# Mutating a minibinder against a sigma-70 factor

The target was a sigma-70 factor from Psychroflexus, one of the proteins that direct bacterial RNA polymerase to promoters. Its binding site was a largely helical surface mixing aromatic, aliphatic and charged side chains.

Target sequence: MTENEMKHIQLAQERNQIGFNFLVKYHWNYVYHFIFKRTKNAYLTEEVCIQSFAKAFDKIDLFNPEFEFKTWLVQIAKNLLIDEYRKKSIETQELNKNSLQIIEESSIEDAQIMETNKENIARELRKLQGDYQLVLQKYYFESMSFKEISEELNIPINNLKVKAYRAKQKLQKLLKEK

Starting binder, 71 residues: LRILRRLLEFAKRFGIDPELFNFLYLRILLRMSSSGSDGSDGSDEEEEMEELDELDDETDEWREEFRRRRR

A model of the two together, with the target as the first chain:
Amino acid sequence: MTENEMKHIQLAQERNQIGFNFLVKYHWNYVYHFIFKRTKNAYLTEEVCIQSFAKAFDKIDLFNPEFEFKTWLVQIAKNLLIDEYRKKSIETQELNKNSLQIIEESSIEDAQIMETNKENIARELRKLQGDYQLVLQKYYFESMSFKEISEELNIPINNLKVKAYRAKQKLQKLLKEK
Amino acid sequence: LRILRRLLEFAKRFGIDPELFNFLYLRILLRMSSSGSDGSDGSDEEEEMEELDELDDETDEWREEFRRRRR
Repeated sequence: MTENEMKHIQLAQERNQIGFNFLVKYHWNYVYHFIFKRTKNAYLTEEVCIQSFAKAFDKIDLFNPEFEFKTWLVQIAKNLLIDEYRKKSIETQELNKNSLQIIEESSIEDAQIMETNKENIARELRKLQGDYQLVLQKYYFESMSFKEISEELNIPINNLKVKAYRAKQKLQKLLKEK
Repeated sequence: LRILRRLLEFAKRFGIDPELFNFLYLRILLRMSSSGSDGSDGSDEEEEMEELDELDDETDEWREEFRRRRR
């Protein structure tokens, strides 16, 4: 583990949001891909990923720094995934302990993967009709509320929400065609 | 929609920056199966819009509170 990662783990143990934000950015893609290899289902993977980080952050005082944080986080994810399969009563191949190979510890690759996904979304956003692009840009990338956008553009909030919904649908279709 | 609410609750509990939240939210939203994409009944689309509308209102309130606390 790097000294920078250890610093942010300690911040998270103190419940400091700087620590939590770093650990999400640093580990999200690694945990996502670990779960996705087993589920092959993007929706379930995101759900388990969210729960994994939440549980890890609740229990972060129990983390033993002799181990890698990502290893501990993956163990939490494995347990949650087992619970999901039992709850759904899904007929699945048994989770084979040998299928859980933890690949190398490339944090640089994880950050690069996160950036690539962001660029893909931004690229597809630019293909949208201008008013759709504008609404999504202001709401999701500039973090403006619908009230703030309504005041800036002089458009009723309900019209903005309908436009945003349709813009999301259009963007979703563009991403599926890839 | 349950997963997007879980993401919002996660962000509220741990103080996740709105920029990181928005990215994860949008990524999840775009990966959601469009169960109403070819719905022969328009009522499914309106229910989805209403659920997203409620979630967006909650998200707006949280992001305003987050900005207030950062000052």

All structures and effects on binding were computed, not measured. Each trial mutated the baseline, meaning the best binder so far.

1. Arg31Glu/Ser34Thr/Asp60Ala changed an arginine salt-bridged to target Glu46, a peripheral loop serine, and an aspartate hydrogen-bonded to target Tyr139 and Phe146. The variant was predicted to perform on par with the baseline, which stayed. Glu31 kept a hydrogen bond to target Tyr32 but sat near the like-charged Glu46, while Ala60 lost its bonds, suggesting that the lost polar contacts were dispensable.

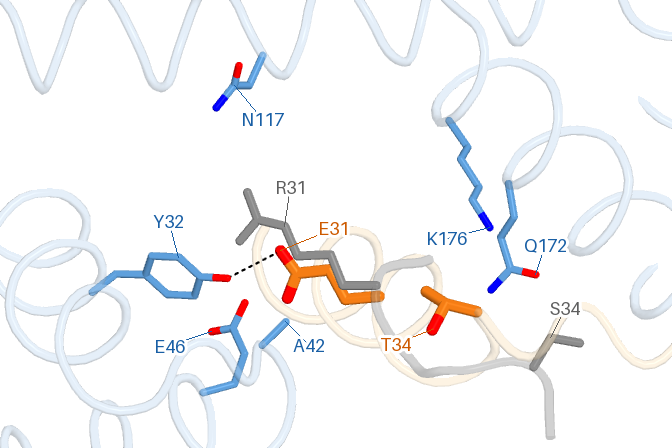
Arg31Glu and Ser34Thr near target Tyr32, Glu46 and Gln172, with old side chains gray, new ones orange and target residues blue. Only one of the repeated predictions is pictured each time, with dashes for its possible hydrogen bonds; only those that persist from model to model count as bonds in the text.

2. Ser33Pro/Thr59Lys/Arg70Asn altered a loop residue and two in helix 3; only Thr59 had even grazed the target, at Tyr139. Versus the baseline, it was predicted to bind better and was carried forward. Pro33 rested against target Tyr43, while Lys59 and Asn70 hydrogen-bonded to target Tyr139 and Gln17, respectively. Any of these contacts, or a stiffer loop, could have helped.

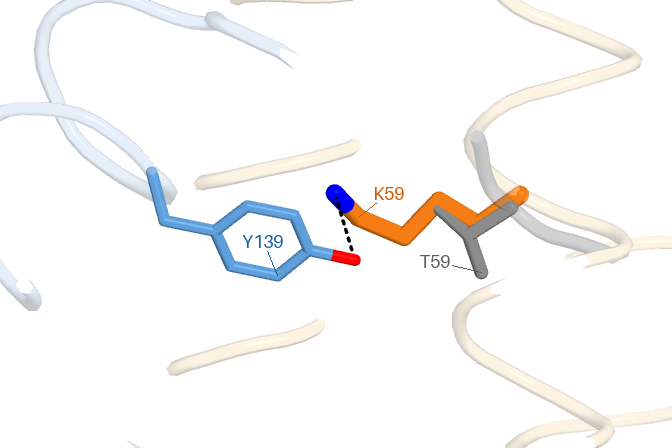
Thr59Lys beside target Tyr139.

3. Arg6Lys/Asn22Ser changed helix 1's salt bridge to target Glu47 and a helix 2 contact with target Tyr140 and Ser143. This was modelled as an equally effective binder and was not kept. Lys6 preserved the charge and the bridge, and Ser22 still touched Tyr140, which probably explained the tie.

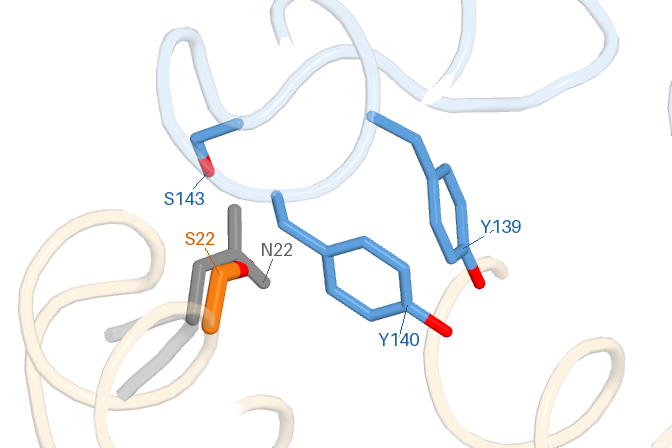
Asn22Ser near target Tyr139, Tyr140 and Ser143.

4. Leu1Met/Glu19Arg replaced residues that only brushed target Tyr43 and Ser143, respectively. Against the target, the variant was predicted to perform better and became the baseline. Met1 made no lasting contact, but Arg19 settled against Ser143, and binder Phe21 reached target Val24 and Trp28. The added packing may have helped, though neither mutation was tested alone.

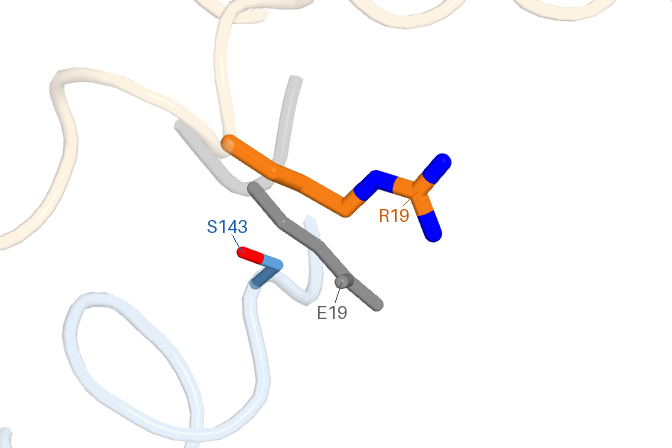
Glu19Arg beside target Ser143.

5. Arg6His/Glu45Phe/Met49Trp replaced the salt-bridge partners of target Glu47 and Arg166, plus a helix 3 methionine lying on target Val162 and Tyr165. It was predicted to bind as well as the baseline, which stayed. His6 hydrogen-bonded to Glu47, and Phe45 and Trp49 both met Tyr165. Aromatic packing perhaps offset the lost bridges.

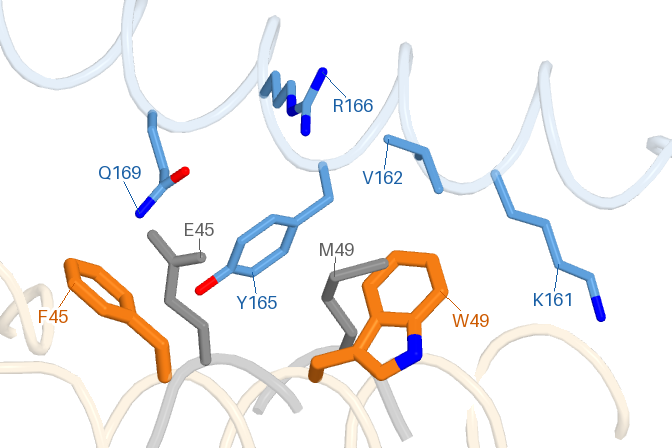
Met49Trp and Glu45Phe near target Lys161, Val162, Tyr165 and Arg166.

6. Phe14Asp/Arg63Lys changed a helix 1 ring nestled against target Phe20, Ala54 and Phe57, and an arginine bonded to the backbone of target Ser143. The result was a far weaker predicted binder and was dropped. The binder shifted, Asp14 paired with target Lys55, and binder Phe10 lost much of its packing. Lys63 kept the backbone bond, so putting a charge on a hydrophobic patch was the likelier cause.

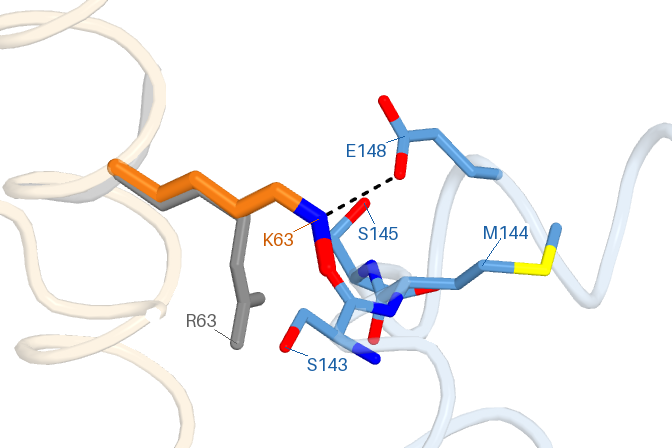
Arg63Lys near target Ser143 and Glu148, with the old binder overlaid on the new pose.

7. Asp56Trp/Asp60Leu/Asn70Tyr replaced helix 3 residues that hydrogen-bonded to the target, both aspartates to Tyr139 and the asparagine to Gln17. Predicted performance was on par with the baseline, which stayed. Trp56 lay against target Tyr139 and Phe146, Leu60 against Ser145, and Tyr70 against Gln17, apparently an even trade of hydrogen bonds for packing.

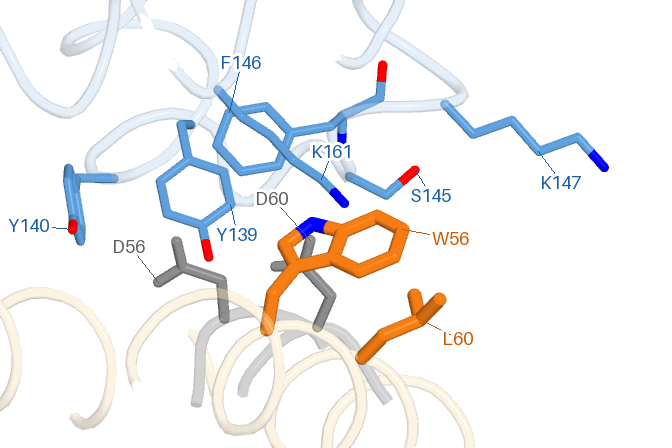
Asp56Trp and Asp60Leu near target Tyr139, Ser145 and Phe146.

8. Arg13Ala/Phe23Tyr/Lys59Gln changed a salt bridge to target Asp58, a ring against target Lys118 and Ile121, and a lysine now only skimming target Tyr139. Versus the baseline, it was expected to bind equally well and was set aside. Ala13 lost contact, Tyr23 retained Lys118, and Gln59 stayed marginal. The bridge seemed to contribute little.

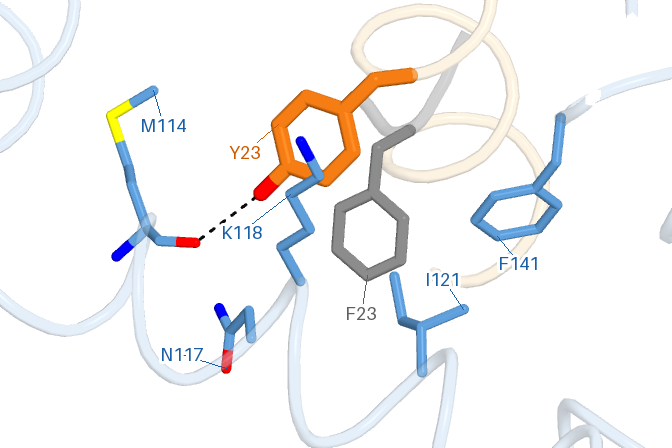
Phe23Tyr near target Lys118, Ile121 and Phe141.

9. Asp17Ala/Arg27Glu/Glu45Arg altered a loop residue bonded to target Asn21, an arginine against target Met114, and the partner of target Arg166. The variant was modelled as an equally effective binder and was not kept. Ala17 retained the bond, which needed only its backbone. Glu27 bonded to target Asn117 and Arg45 still lay on target Tyr165, perhaps cushioning both charge reversals.

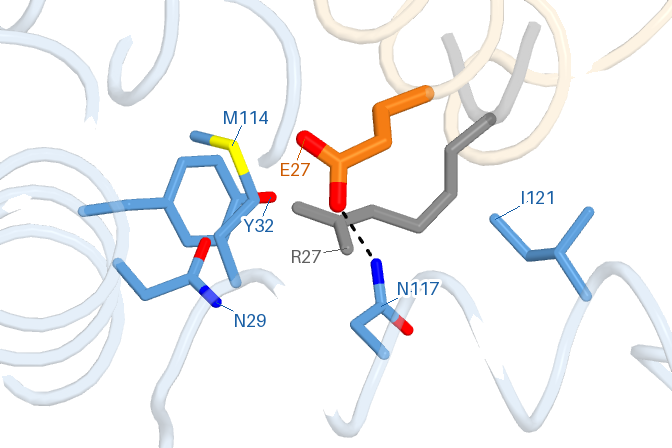
Arg27Glu near target Met114 and Asn117.

10. Leu26Tyr/Phe66Thr replaced a helix 2 leucine against target Tyr140 and Phe141, and a ring grazing target Gln17 and Asn21. The variant was predicted to perform worse than the baseline and was discarded. Tyr26 kept the same partners, while Thr66 had none. The contacts left the decline unexplained, though a bulkier, more polar tyrosine may have fitted poorly.

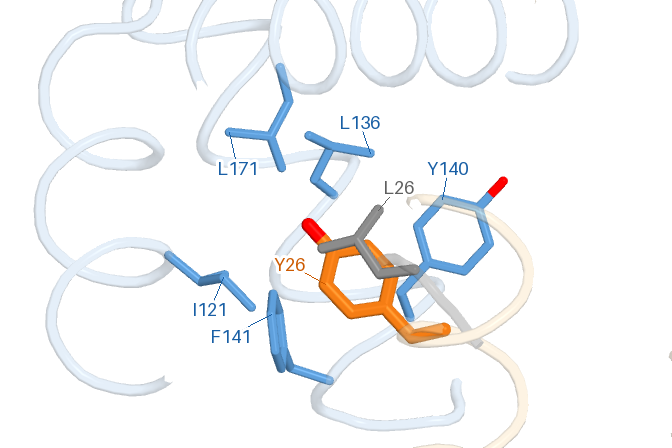
Leu26Tyr among target Ile121, Tyr140, Phe141 and Leu171.

11. Asp17Glu/Arg63Tyr changed residues hydrogen-bonded to target Asn21 and Ser143, respectively. It was predicted to bind as well as the baseline, which stayed. Glu17 added a salt bridge to target Lys25, while Tyr63 nearly lost touch with Ser143. The effects may have cancelled, or both been small.

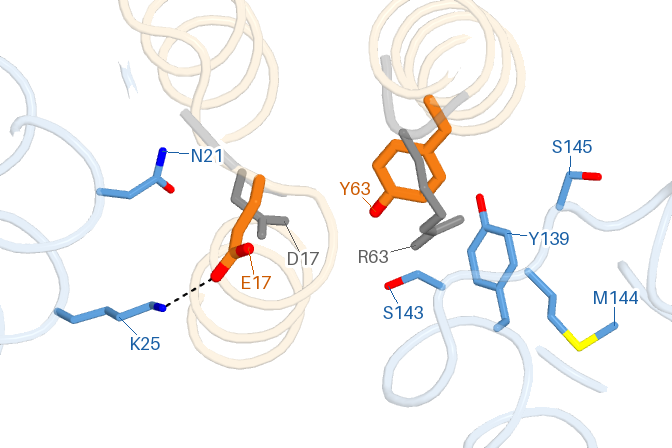
Arg63Tyr and Asp17Glu with target Asn21, Lys25 and Ser143.

12. Arg13Gln/Asp53Arg replaced the salt-bridge partners of target Asp58 and Lys161. This was computed to be an equally effective binder and was set aside. Gln13 hydrogen-bonded to Asp58, and Arg53 lay along Lys161 despite their like charges, suggesting that neither bridge was essential.

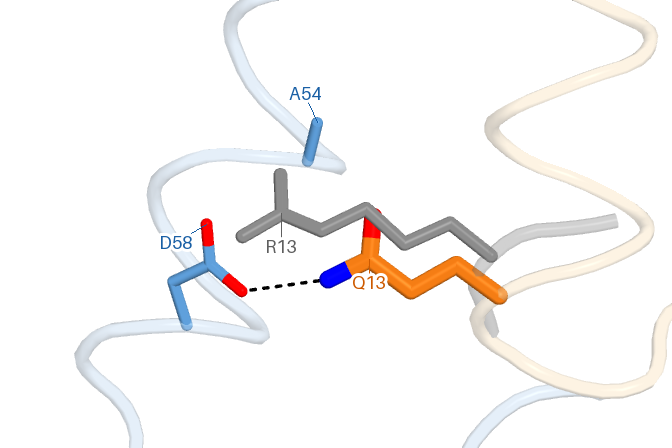
Arg13Gln near target Ala54 and Asp58.

13. Ile28Val/Leu30Phe/Lys59Ala changed an isoleucine against target Glu46, a helix 2 leucine tucked among target Ile121, Leu171, Gln172 and Leu175, and the lysine skimming target Tyr139. Predicted performance was worse than the baseline's, so it was dropped. Val28 and Ala59 kept similar contacts, but Phe30 lost Ile121 and Gln172, including a backbone hydrogen bond. The ring probably suited that pocket less well.

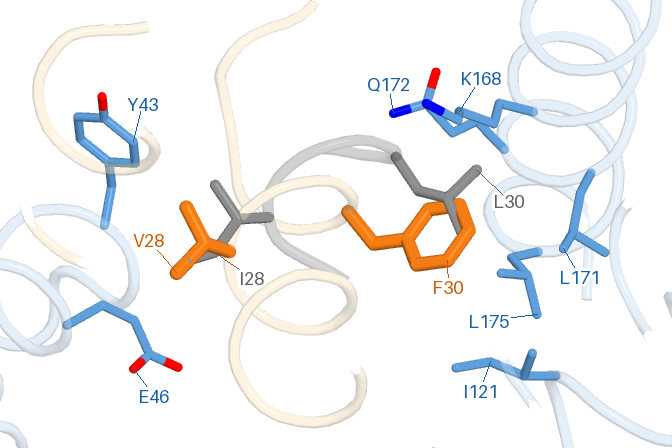
Leu30Phe and Ile28Val with target Glu46, Ile121, Leu171 and Leu175.

14. Phe14Trp/Leu30Lys/Glu48Asp altered the ring on target Phe20, Ala54 and Phe57, the same pocket leucine, and a glutamate bonded to target Tyr165 and Lys168. Versus the baseline, it was predicted to bind worse and was discarded. Trp14 exchanged Ala54 for target Asp58, Lys30 retained only target Leu175, and Asp48 lost its polar bonds. Charge in a greasy pocket was a plausible cause, but each mutation could have contributed.

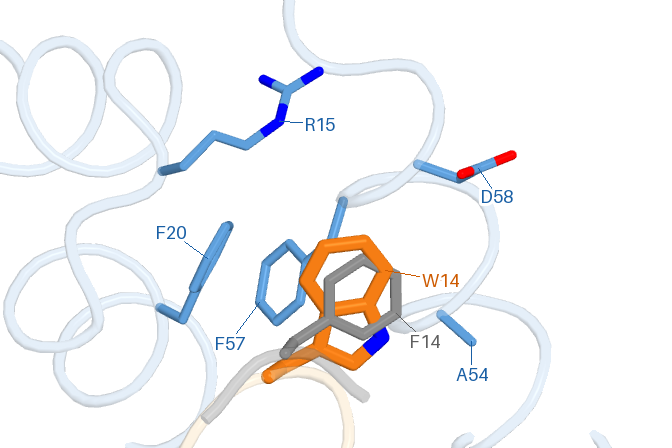
Phe14Trp near target Phe20, Ala54, Phe57 and Asp58.

15. Phe10Asp/Phe14Leu replaced both helix 1 rings, which together covered target Phe20, Val24, Ile50, Phe53, Ala54 and Phe57. The variant was a far weaker predicted binder and was dropped. Asp10 merely grazed target Gln51, Leu14 reached only Ala54, and binder Ile3 lost its packing too. Helix 1 had probably lost its hydrophobic anchor.

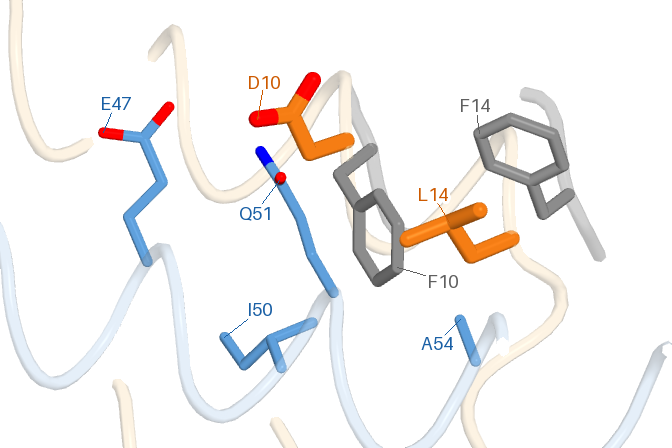
Phe14Leu and Phe10Asp near target Ile50, Gln51 and Ala54, with the old binder overlaid on the new pose.

16. Asn22Ser/Arg27Gln/Ser43Glu changed an asparagine bonded to target Ser143, the arginine against target Met114, and a serine away from the interface. The variant was predicted to perform better and became the baseline. Ser22 kept its bond and added packing against target Tyr140, Gln27 bonded to target Asn29 and touched Ile121, and Glu43 remained unengaged. Helix 2 may have seated better, but no mutation was isolated, and Asn22Ser had also appeared in trial 3's tie.

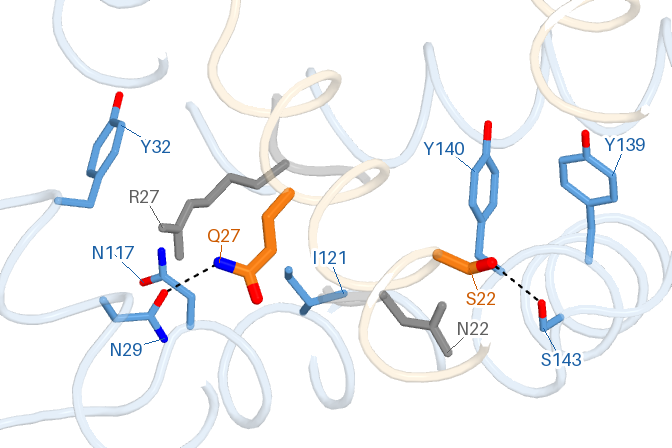
Arg27Gln and Asn22Ser with target Asn29, Ile121, Tyr140 and Ser143.

The best design combined trials 2, 4 and 16, giving Leu1Met/Glu19Arg/Asn22Ser/Arg27Gln/Ser33Pro/Ser43Glu/Thr59Lys/Arg70Asn. It was predicted to bind far better than the start, with a confidently modelled interface.

Final binder: MRILRRLLEFAKRFGIDPRLFSFLYLQILLRMPSSGSDGSDGEDEEEEMEELDELDDEKDEWREEFRRRNR

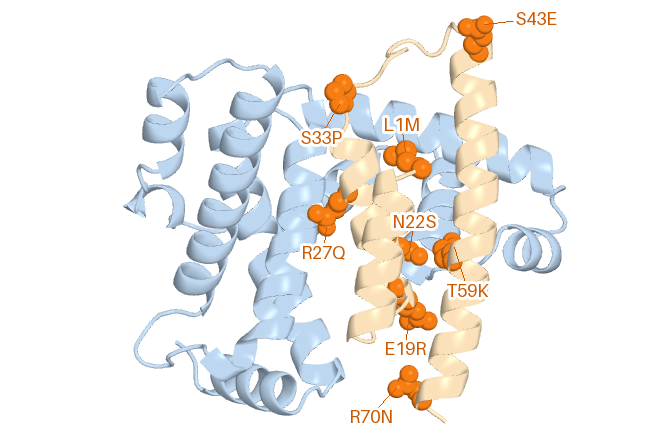
The final complex, with the target pale blue, the binder pale orange, and side chains that differ from the start as orange spheres.

The predictions favored a binder with hydrophobic anchors in two regions, although every inference came from grouped mutations. Phenylalanines at binder positions 10 and 14 covered the target patch around Phe20, Ile50, Ala54 and Phe57. Leucines at binder positions 26 and 30 fitted against target Tyr140 and Phe141 and into the pocket lined by Ile121, Leu171 and Leu175.

Around these anchors, the favored binder carried neutral hydrogen-bonding residues at 22 and 27, along with Arg19, Pro33, Lys59 and Asn70. Its salt bridges at 6, 13, 31, 45 and 53 appeared replaceable, and extra aromatics on helix 3 brought no net gain. The predictions argued against larger rings at 14, 26 or 30, against charge at 30, and most strongly against aspartate in place of either helix 1 phenylalanine.